The target was uL29, a small protein of the large subunit of the bacterial ribosome. Its site was helical, and dominated by a stretch where arginines alternate with a few nonpolar residues. The binder was a nanobody, numbered here sequentially along its chain.

Target sequence: MKYADIREMTEEELARAIDENRRESLNLRLQAQTGQLENSARIRILRRDLARLLTEKETRARRKPVQEAAQ

Starting nanobody: QVKLEESGGGLVQAGGSLRLSCAASGSTSGGVIYGWFRQAPGKEREFVADIPVVGGITYYADSVKGRFTIYRDNYKNTVYLQMNSLKPEDTAVYYCNADSPDTDDDYWGQGTQVTVSS

Predicted starting complex, target first:
């Protein structure tokens, strides 16, 4: 998932993407611990995607108080 | 572009401890997730641990769980790997890795050698 696409998400889309990522990540980690997951690369992809999603969420939260101060 | 510089490697006896450091610098807003990988001679590079900048939930390879701890200092833009209870099989070149929000490519350091003698 590219960060440019994440920047264009609505707040609702961003929240949903975070929730979906966390759910899939948990499922894959459970599969890995039970020996059912042969490819851990998917876990790393999801961790990168979540890091980008959460970074954008924090960036938007930081900008709200000051985004109108420049006028 | 992110520049990563590892330090803290060296020779240590089995059962000992080392702390690796990875300083991030350059024209960057910082990475979004940092990681450590390692490569022993004749083997493929393998994942060790990662830590996201936001959220802070760490993830470890099974081979290092309970012995290694990854953490960050936000103030210094530095990622650490505390390695305890070291074993000869931990001998490798350890690489710092960062993912950046501005690119799809990872950034890698030059690596630091860790040698664990029995």
């Amino acid at each position: 998932m590219k960060y440019a696409d994440i920047r264009e998400m609505t707040e609702e889309e961003l929240a949903r993407a975070i929730d979906e990522n966390r759910r899939e990540s948990l499922n894959l980690r459970l599969q890995a611990q039970t020996g059912q997951l042969e490819n851990s690369a998917r876990i790393r992809i999801l961790r990168r995607d979540l890091a980008r999603l959460l970074t954008e969420k924090e960036t938007r939260a930081r900008r709200k108080p000051v985004q109108e101060a420049a006028q | 572009q992110v520049k990563l510089e590892e330090s803290g490697g060296g020779l240590v006896q089995a059962g000992g401890s080392l702390r690796l450091s990875c300083a991030a610098s350059g024209s960057t807003s910082g990475g979004v997730i940092y990681g450590w990988f390692r490569q022993a001679p004749g083997k493929e590079r393998e994942f060790v641990a990662d830590i996201p900048v936001v959220g802070g939930i760490t993830y470890y390879a099974d081979s290092v769980k309970g012995r290694f701890t990854i953490y960050r200092d936000n103030y210094k833009n530095t990622v650490y790997l505390q390695m305890n209870s070291l074993k000869p099989e931990d001998t490798a070149v350890y690489y710092c890795n960062a993912d950046s929000p501005d690119t799809d490519d990872d950034y890698w350091g030059q690596g630091t050698q860790v040698t664990v003698s029995s």

All structures and outcomes came from computational prediction, and none was confirmed by experiment.

At the start, the nanobody's CDR1 lay against the target's R47, A51 and T55. CDR2 reached along the target from I43 to E58, while CDR3 met its R48 and R52 and, near the N-terminus, K2 and Y3. Each round made one or more replacements in the nanobody and was compared with the parent, the best design up to that point. Replacements were carried forward only when they beat it.

## Round 1: Y59L

Y59L, in CDR2, was predicted to impair binding. The tyrosine had rested against the target's I43 and R47, and with leucine there the complex could not be modelled with confidence. A flat aromatic ring can lie along an arginine side chain, and the shorter, branched leucine probably made a poor substitute.

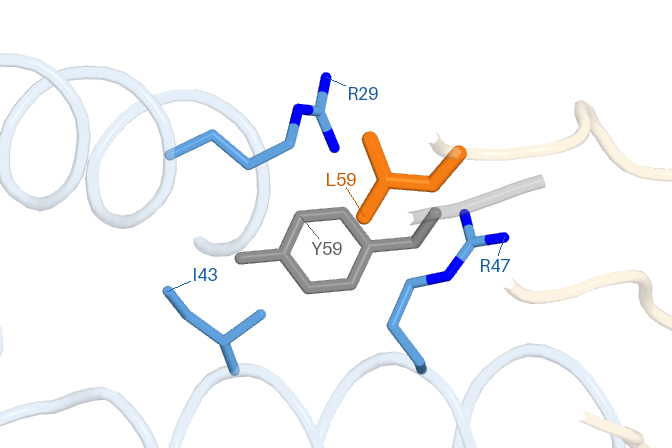
Y59L near the target's R29, I43 and R47, with the old side chain gray, the new one orange and target residues blue. Dashes in these pictures mark polar contacts in a single prediction; the description keeps to bonds found in a majority of the models.

## Round 2: S100D+P101I

With S100D+P101I in CDR3, predicted affinity decreased sharply. S100 had only grazed the target's R52, while P101 had leaned on its Y3. An aspartate near an arginine sounds attractive, but no reliable binding geometry emerged. Losing the proline may have loosened the loop, though either replacement could have been responsible.

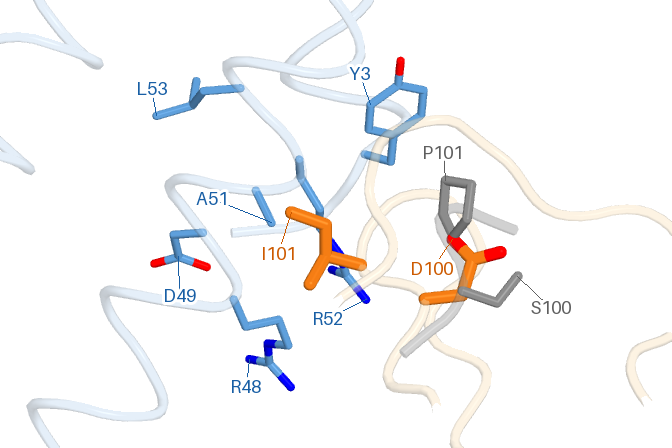
S100D+P101I, laid onto the parent's pose, near the target's Y3, R48 and R52.

## Round 3: Y59D+D104G

Y59D+D104G was predicted to destabilize the complex severely. The first replacement took the ring away from the target's I43 and R47. The second removed a CDR3 aspartate that had touched the target's K2 and formed a salt bridge with its R52. The placement became uncertain, plausibly because two separate supports went at once.

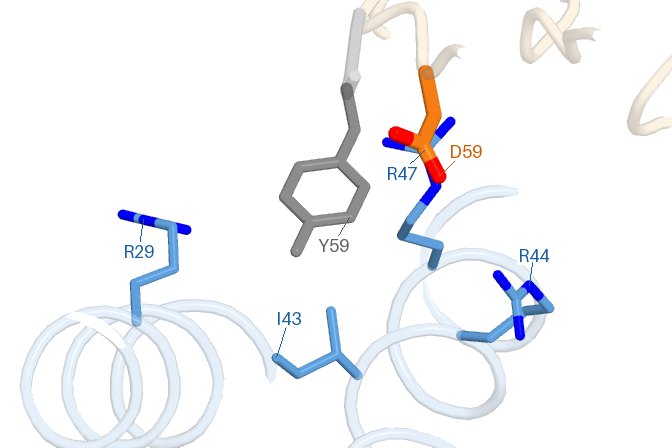
Y59D with the target's R29, I43, R44 and R47.

## Round 4: D50P+I51A

D50P+I51A, in CDR2, was expected to hurt a great deal. D50 had formed salt bridges with the target's R44 and R47, whereas I51 had scarcely reached R47. Proline has no charge and fits poorly in a beta strand, so both charge pairing and local structure may have suffered. The model found no convincing arrangement.

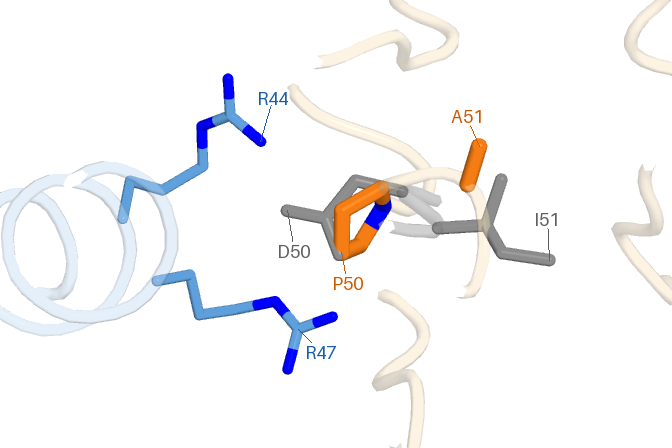
D50P+I51A, superimposed on the parent's pose, beside the target's R44 and R47.

## Round 5: P52W+I57K+D99Q

The triple replacement P52W+I57K+D99Q was predicted to diminish binding greatly. In CDR2, it put a bulky ring where P52 had brushed the target's R47 and A51, and a positive charge where the backbone of I57 had hydrogen-bonded to R47. In CDR3, it neutralized the aspartate paired with the target's R52. Crowding, repulsion or the lost charge could each explain why no dependable model resulted.

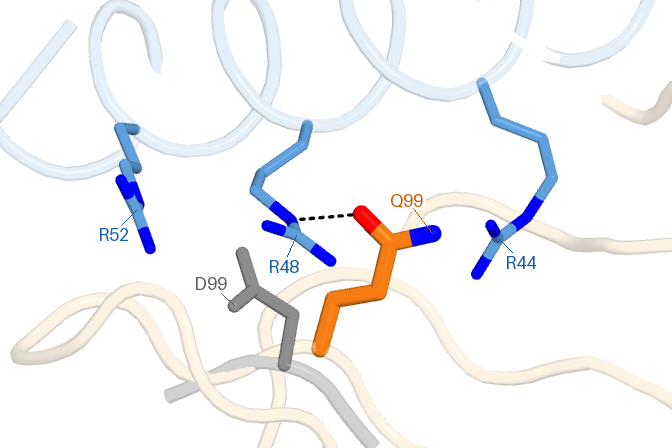
D99Q among the target's R44, R48 and R52.

## Round 6: D50Y+D102L

Predicted affinity fell steeply with D50Y+D102L. Tyrosine could not reproduce the salt bridges from D50 to the target's R44 and R47, and the nanobody had no well-defined placement. D102, in CDR3, had been only marginally in contact with the target's R7, which made position 50 the likelier cause.

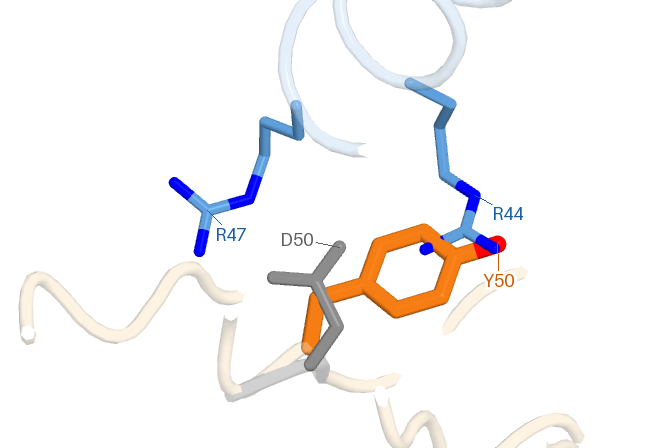
D50Y, overlaid on the parent's pose, with the target's R44 and R47.

## Round 7: D50Y+D104W

D50Y+D104W was predicted to impair binding badly. Large aromatics took the place of two aspartates that between them had paired with the target's R44, R47 and R52. Again the model could not settle on a complex. This basic surface seemed to need more acid than was left, although the added bulk may also have mattered.

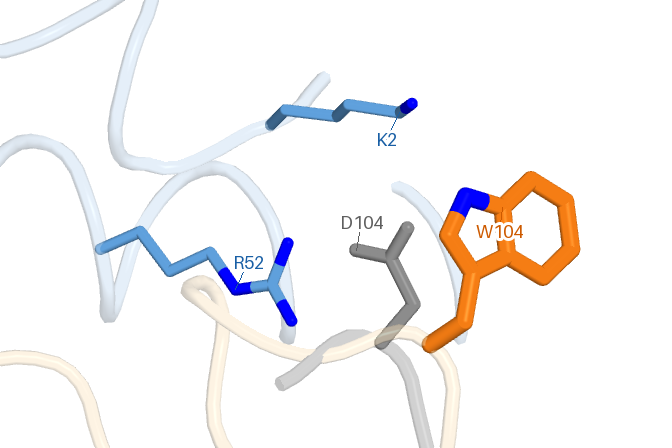
D104W, placed on the parent's pose, near the target's K2 and R52.

## Round 8: I33V+T103S

I33V+T103S was expected to hurt. In CDR1, I33 had sat against the target's R47 and A51, but the shorter valine met R48 instead. In CDR3, serine gave up the threonine's faint contact with the target's R52. The target's T55 also passed from the nanobody's V32 to its V54. Reduced reach at position 33 was a reasonable, if unproven, explanation.

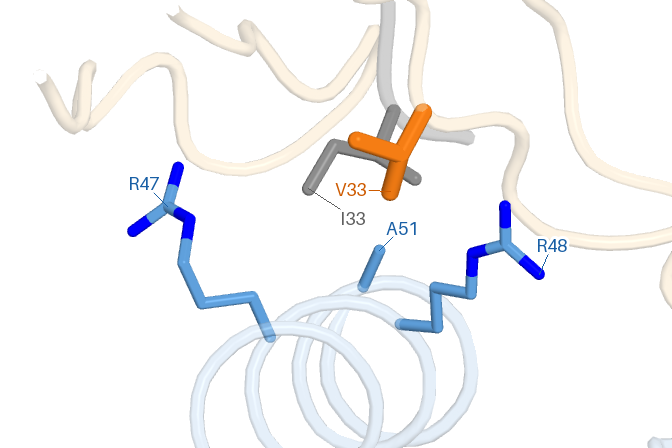
I33V beside the target's R47, R48 and A51.

## Round 9: I33M

I33M on its own was predicted to improve binding, and it became the new parent. Methionine kept the same partners, the target's R47 and A51. Around it, the nanobody's V32 gained contact with the target's R52 and Y59 with its R44, while D50 lay less closely against R47. A longer, flexible, unbranched side chain probably let the two surfaces settle together better.

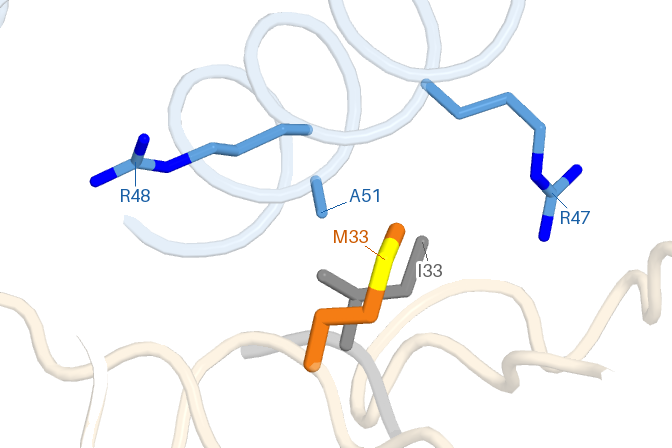
I33M beside the target's R47, R48 and A51.

## Round 10: G30S+D99S+P101V

G30S+D99S+P101V brought a large decrease in predicted affinity. Position 30, in CDR1, had no lasting target contact before or after, and valine at 101 still met the target's Y3. The clearest change was at 99, where serine touched the target's R48 but lost the aspartate's salt bridges to R48 and R52. That loss probably outweighed the contacts gained by the nanobody's D50 and Y59.

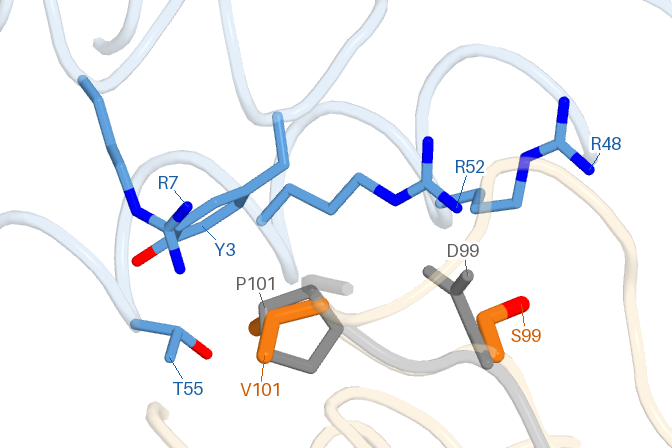
D99S+P101V with the target's Y3, R7, R48, R52 and T55.

## Round 11: G31V

G31V, in CDR1, was predicted to destabilize the complex. Neither glycine nor valine consistently touched the target. Elsewhere, the nanobody's Y59 left the target's R44 and D50 settled back against its R47. These small shifts did not clearly explain the result.

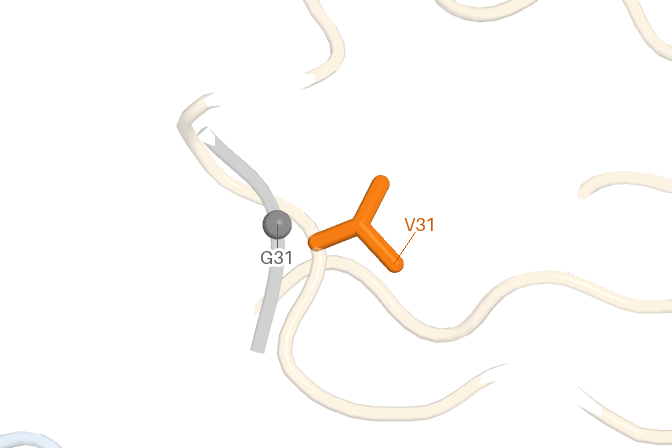
G31V, with no target residue close enough to be drawn.

## Round 12: V32W+M33F

V32W+M33F was predicted to diminish binding drastically. V32 had fitted against the target's A51, R52 and T55, and M33 against its R47 and A51. With two rigid rings there, no trustworthy complex was modelled. An alanine lets a partner come very close to a helix, and these side chains were probably too large for that approach.

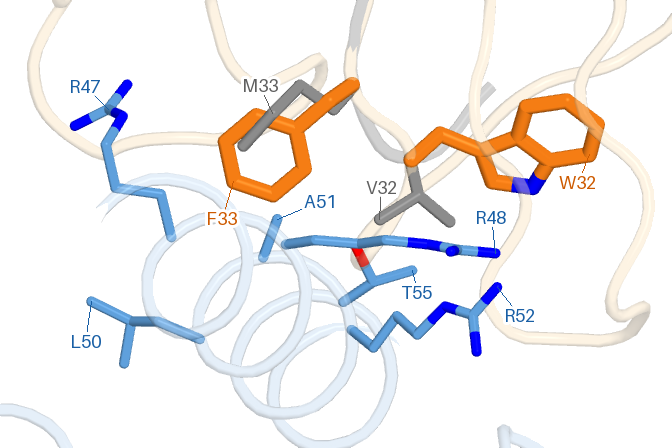
V32W+M33F, laid onto the parent's pose, around the target's R47, A51, R52 and T55.

## Round 13: G31V+P52L+T103S

G31V+P52L+T103S was predicted to boost binding, and all three replacements were carried forward. Where proline had just skimmed the target's R47 and A51, leucine nestled against R47, L50 and A51, a largely nonpolar surface. V31 and S103 made no steady contact, and the nanobody's V32, Y59 and D104 each lost one. Since G31V alone had been unfavorable, leucine was the likeliest source of the gain, but it was never tested by itself.

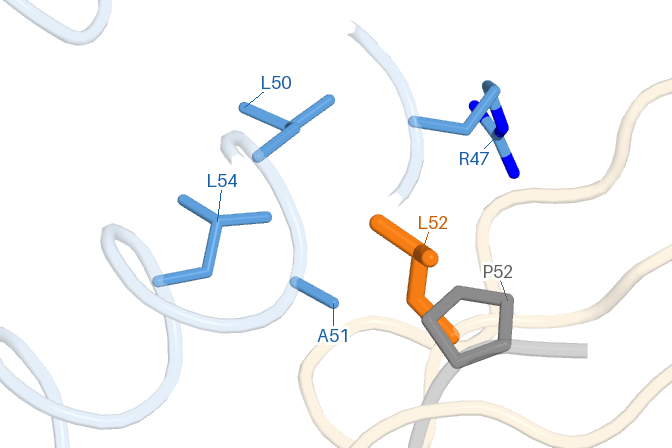
P52L with the target's R47, L50, A51 and L54.

## Round 14: S100P+P101V

Predicted affinity increased with S100P+P101V, which became the next parent. S100 had hardly reached the target's R52, and P101 had rested on its Y3 and R52. Now the backbones of both new residues hydrogen-bonded to R52, valine kept Y3, and the nanobody's V32 regained R52. Moving the proline one position may have turned the loop's carbonyls toward the arginine. The credit belonged to the pair, as P101V had also appeared in the unfavorable round 10.

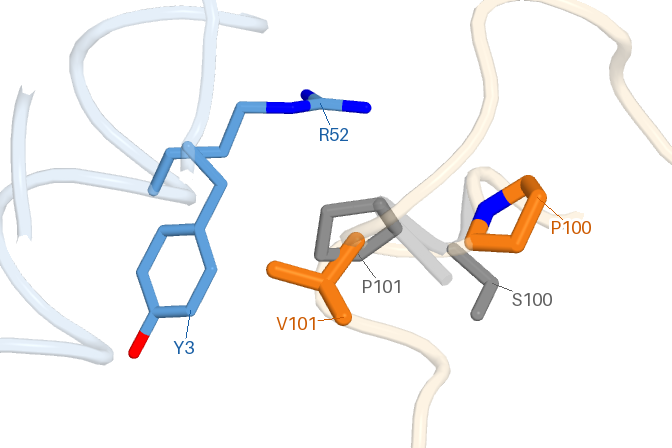
S100P+P101V with the target's Y3 and R52.

## Round 15: V54T+Y59F+D106G

V54T+Y59F+D106G was expected to hurt substantially. In CDR2, threonine gained a hydrogen bond to the target's E58 but lost its T55, and phenylalanine kept R47 while losing R29 and I43. In CDR3, glycine removed a salt bridge to the target's R48. The backbone bond from the nanobody's I57 to R47 went too. New contacts from its F37, F47 and N97 suggested a shifted interface that did not repay those losses.

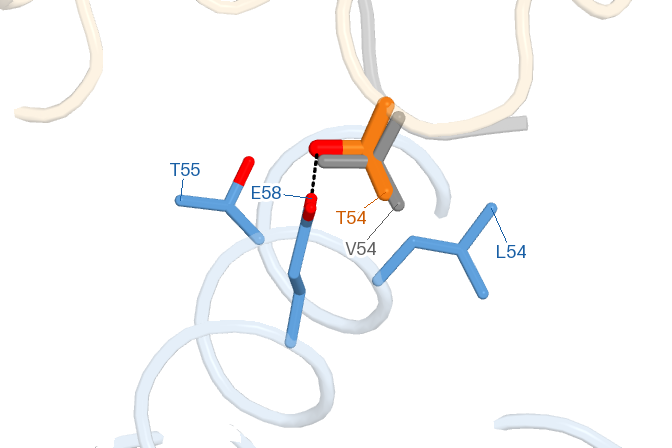
V54T next to the target's L54, T55 and E58.

## Round 16: L52W

L52W alone was predicted to destabilize the complex profoundly. Leucine had fitted against the target's R47, L50 and A51, whereas tryptophan left no credible docked structure. The space apparently had a size limit, which may also have contributed in round 5.

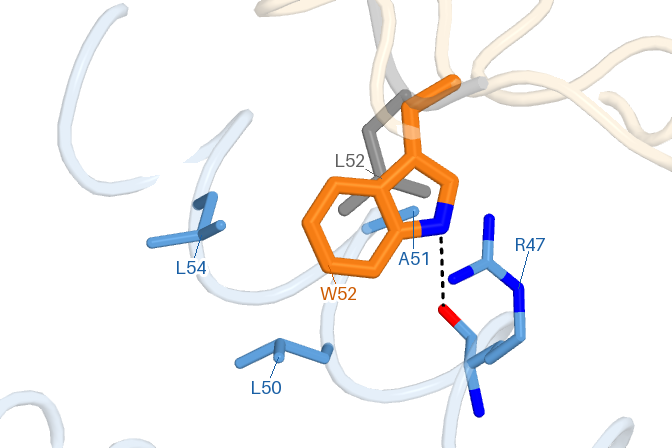
L52W with the target's R47, L50, A51 and L54.

## Round 17: V32T+I57M+D106G

V32T+I57M+D106G was predicted to impair binding. Threonine retained the valine's contacts with the target's A51, R52 and T55, and methionine preserved the backbone bond to its R47. Glycine, however, again gave up the salt bridge to R48. The nanobody's D50 also lost its bridge to R44, V101 its hydrogen bond to R52, and Y59 its contact with R29. A thinner hold on the target's arginines was the probable cost.

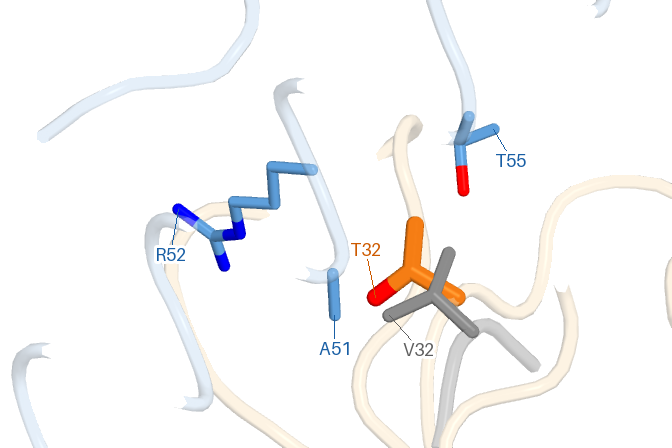
V32T against the target's A51, R52 and T55.

## Round 18: D50Q+L52T

With D50Q+L52T, predicted affinity dropped heavily. Neutral glutamine lost both salt bridges and barely reached the target's R47. The smaller threonine kept only A51 of the leucine's three target partners, and the nanobody's I57 lost its backbone bond. D104 picked up bridges to the target's R48 and R52, but these apparently could not compensate for the weakened CDR2.

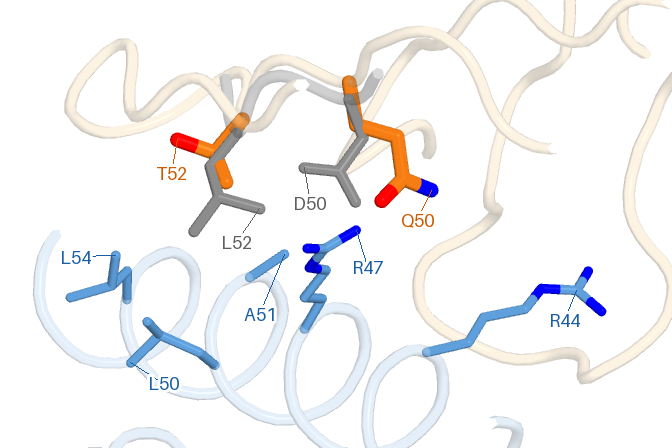
D50Q+L52T with the target's R44, R47, L50, A51 and L54.

## Round 19: V54L+I57A

V54L+I57A was predicted to diminish binding considerably. Leucine still met the target's L54, T55 and E58, and alanine still bonded through its backbone to R47. The nanobody's V32 lost the target's R52, and its framework F47 lost R44, which D106 now bridged. Such modest rearrangements left the size of the decline unexplained.

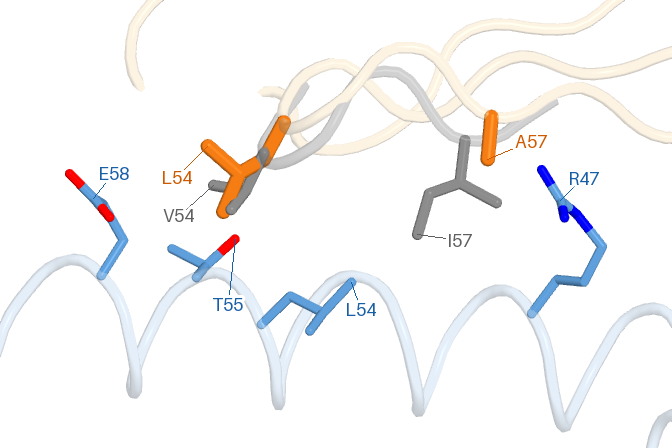
V54L+I57A with the target's R47, L54, T55 and E58.

## What the predictions favor

The best design was the one from round 14, carrying G31V+I33M+P52L+S100P+P101V+T103S. It was predicted to bind far better than the starting nanobody, with a confidently modelled interface.

Final nanobody: QVKLEESGGGLVQAGGSLRLSCAASGSTSGVVMYGWFRQAPGKEREFVADILVVGGITYYADSVKGRFTIYRDNYKNTVYLQMNSLKPEDTAVYYCNADPVDSDDDYWGQGTQVTVSS

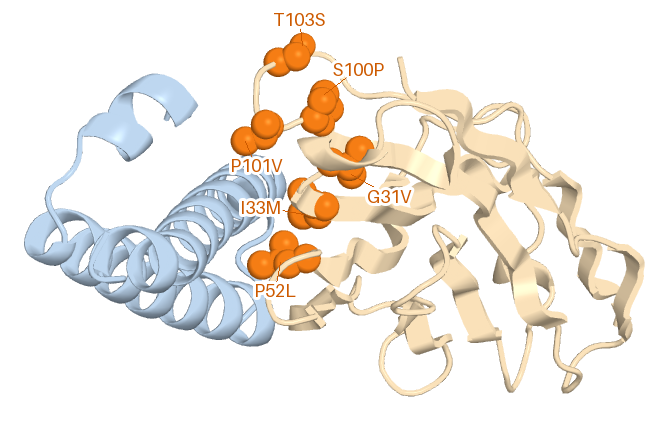
The whole final complex, with the target pale blue, the nanobody pale orange and the side chains that differ from the start as orange spheres.

The predictions favored a binder that answered the target's arginines with well-placed aspartates: D50 for R44 and R47, D99 for R48 and R52, and D106 for R48. Every variant that removed one fared worse, though always alongside other replacements. Backbone hydrogen bonds completed the network, from the nanobody's I57 to R47 and from its P100 and V101 to R52.

Beside those charges, the models preferred medium-sized nonpolar side chains. The nanobody's V32 covered the target's A51 and T55, flexible M33 lay along R47 and R48, L52 fitted against L50 and A51, V54 met L54, and V101 met Y3. Aromatics suited the flank, with the nanobody's F47 on the target's R44 and Y59 across R29, I43 and R47.

The predictions argued against neutralizing those aspartates, giving up the tyrosine at 59, or crowding the surface around the target's A51 with large rings, most clearly at the nanobody's position 52.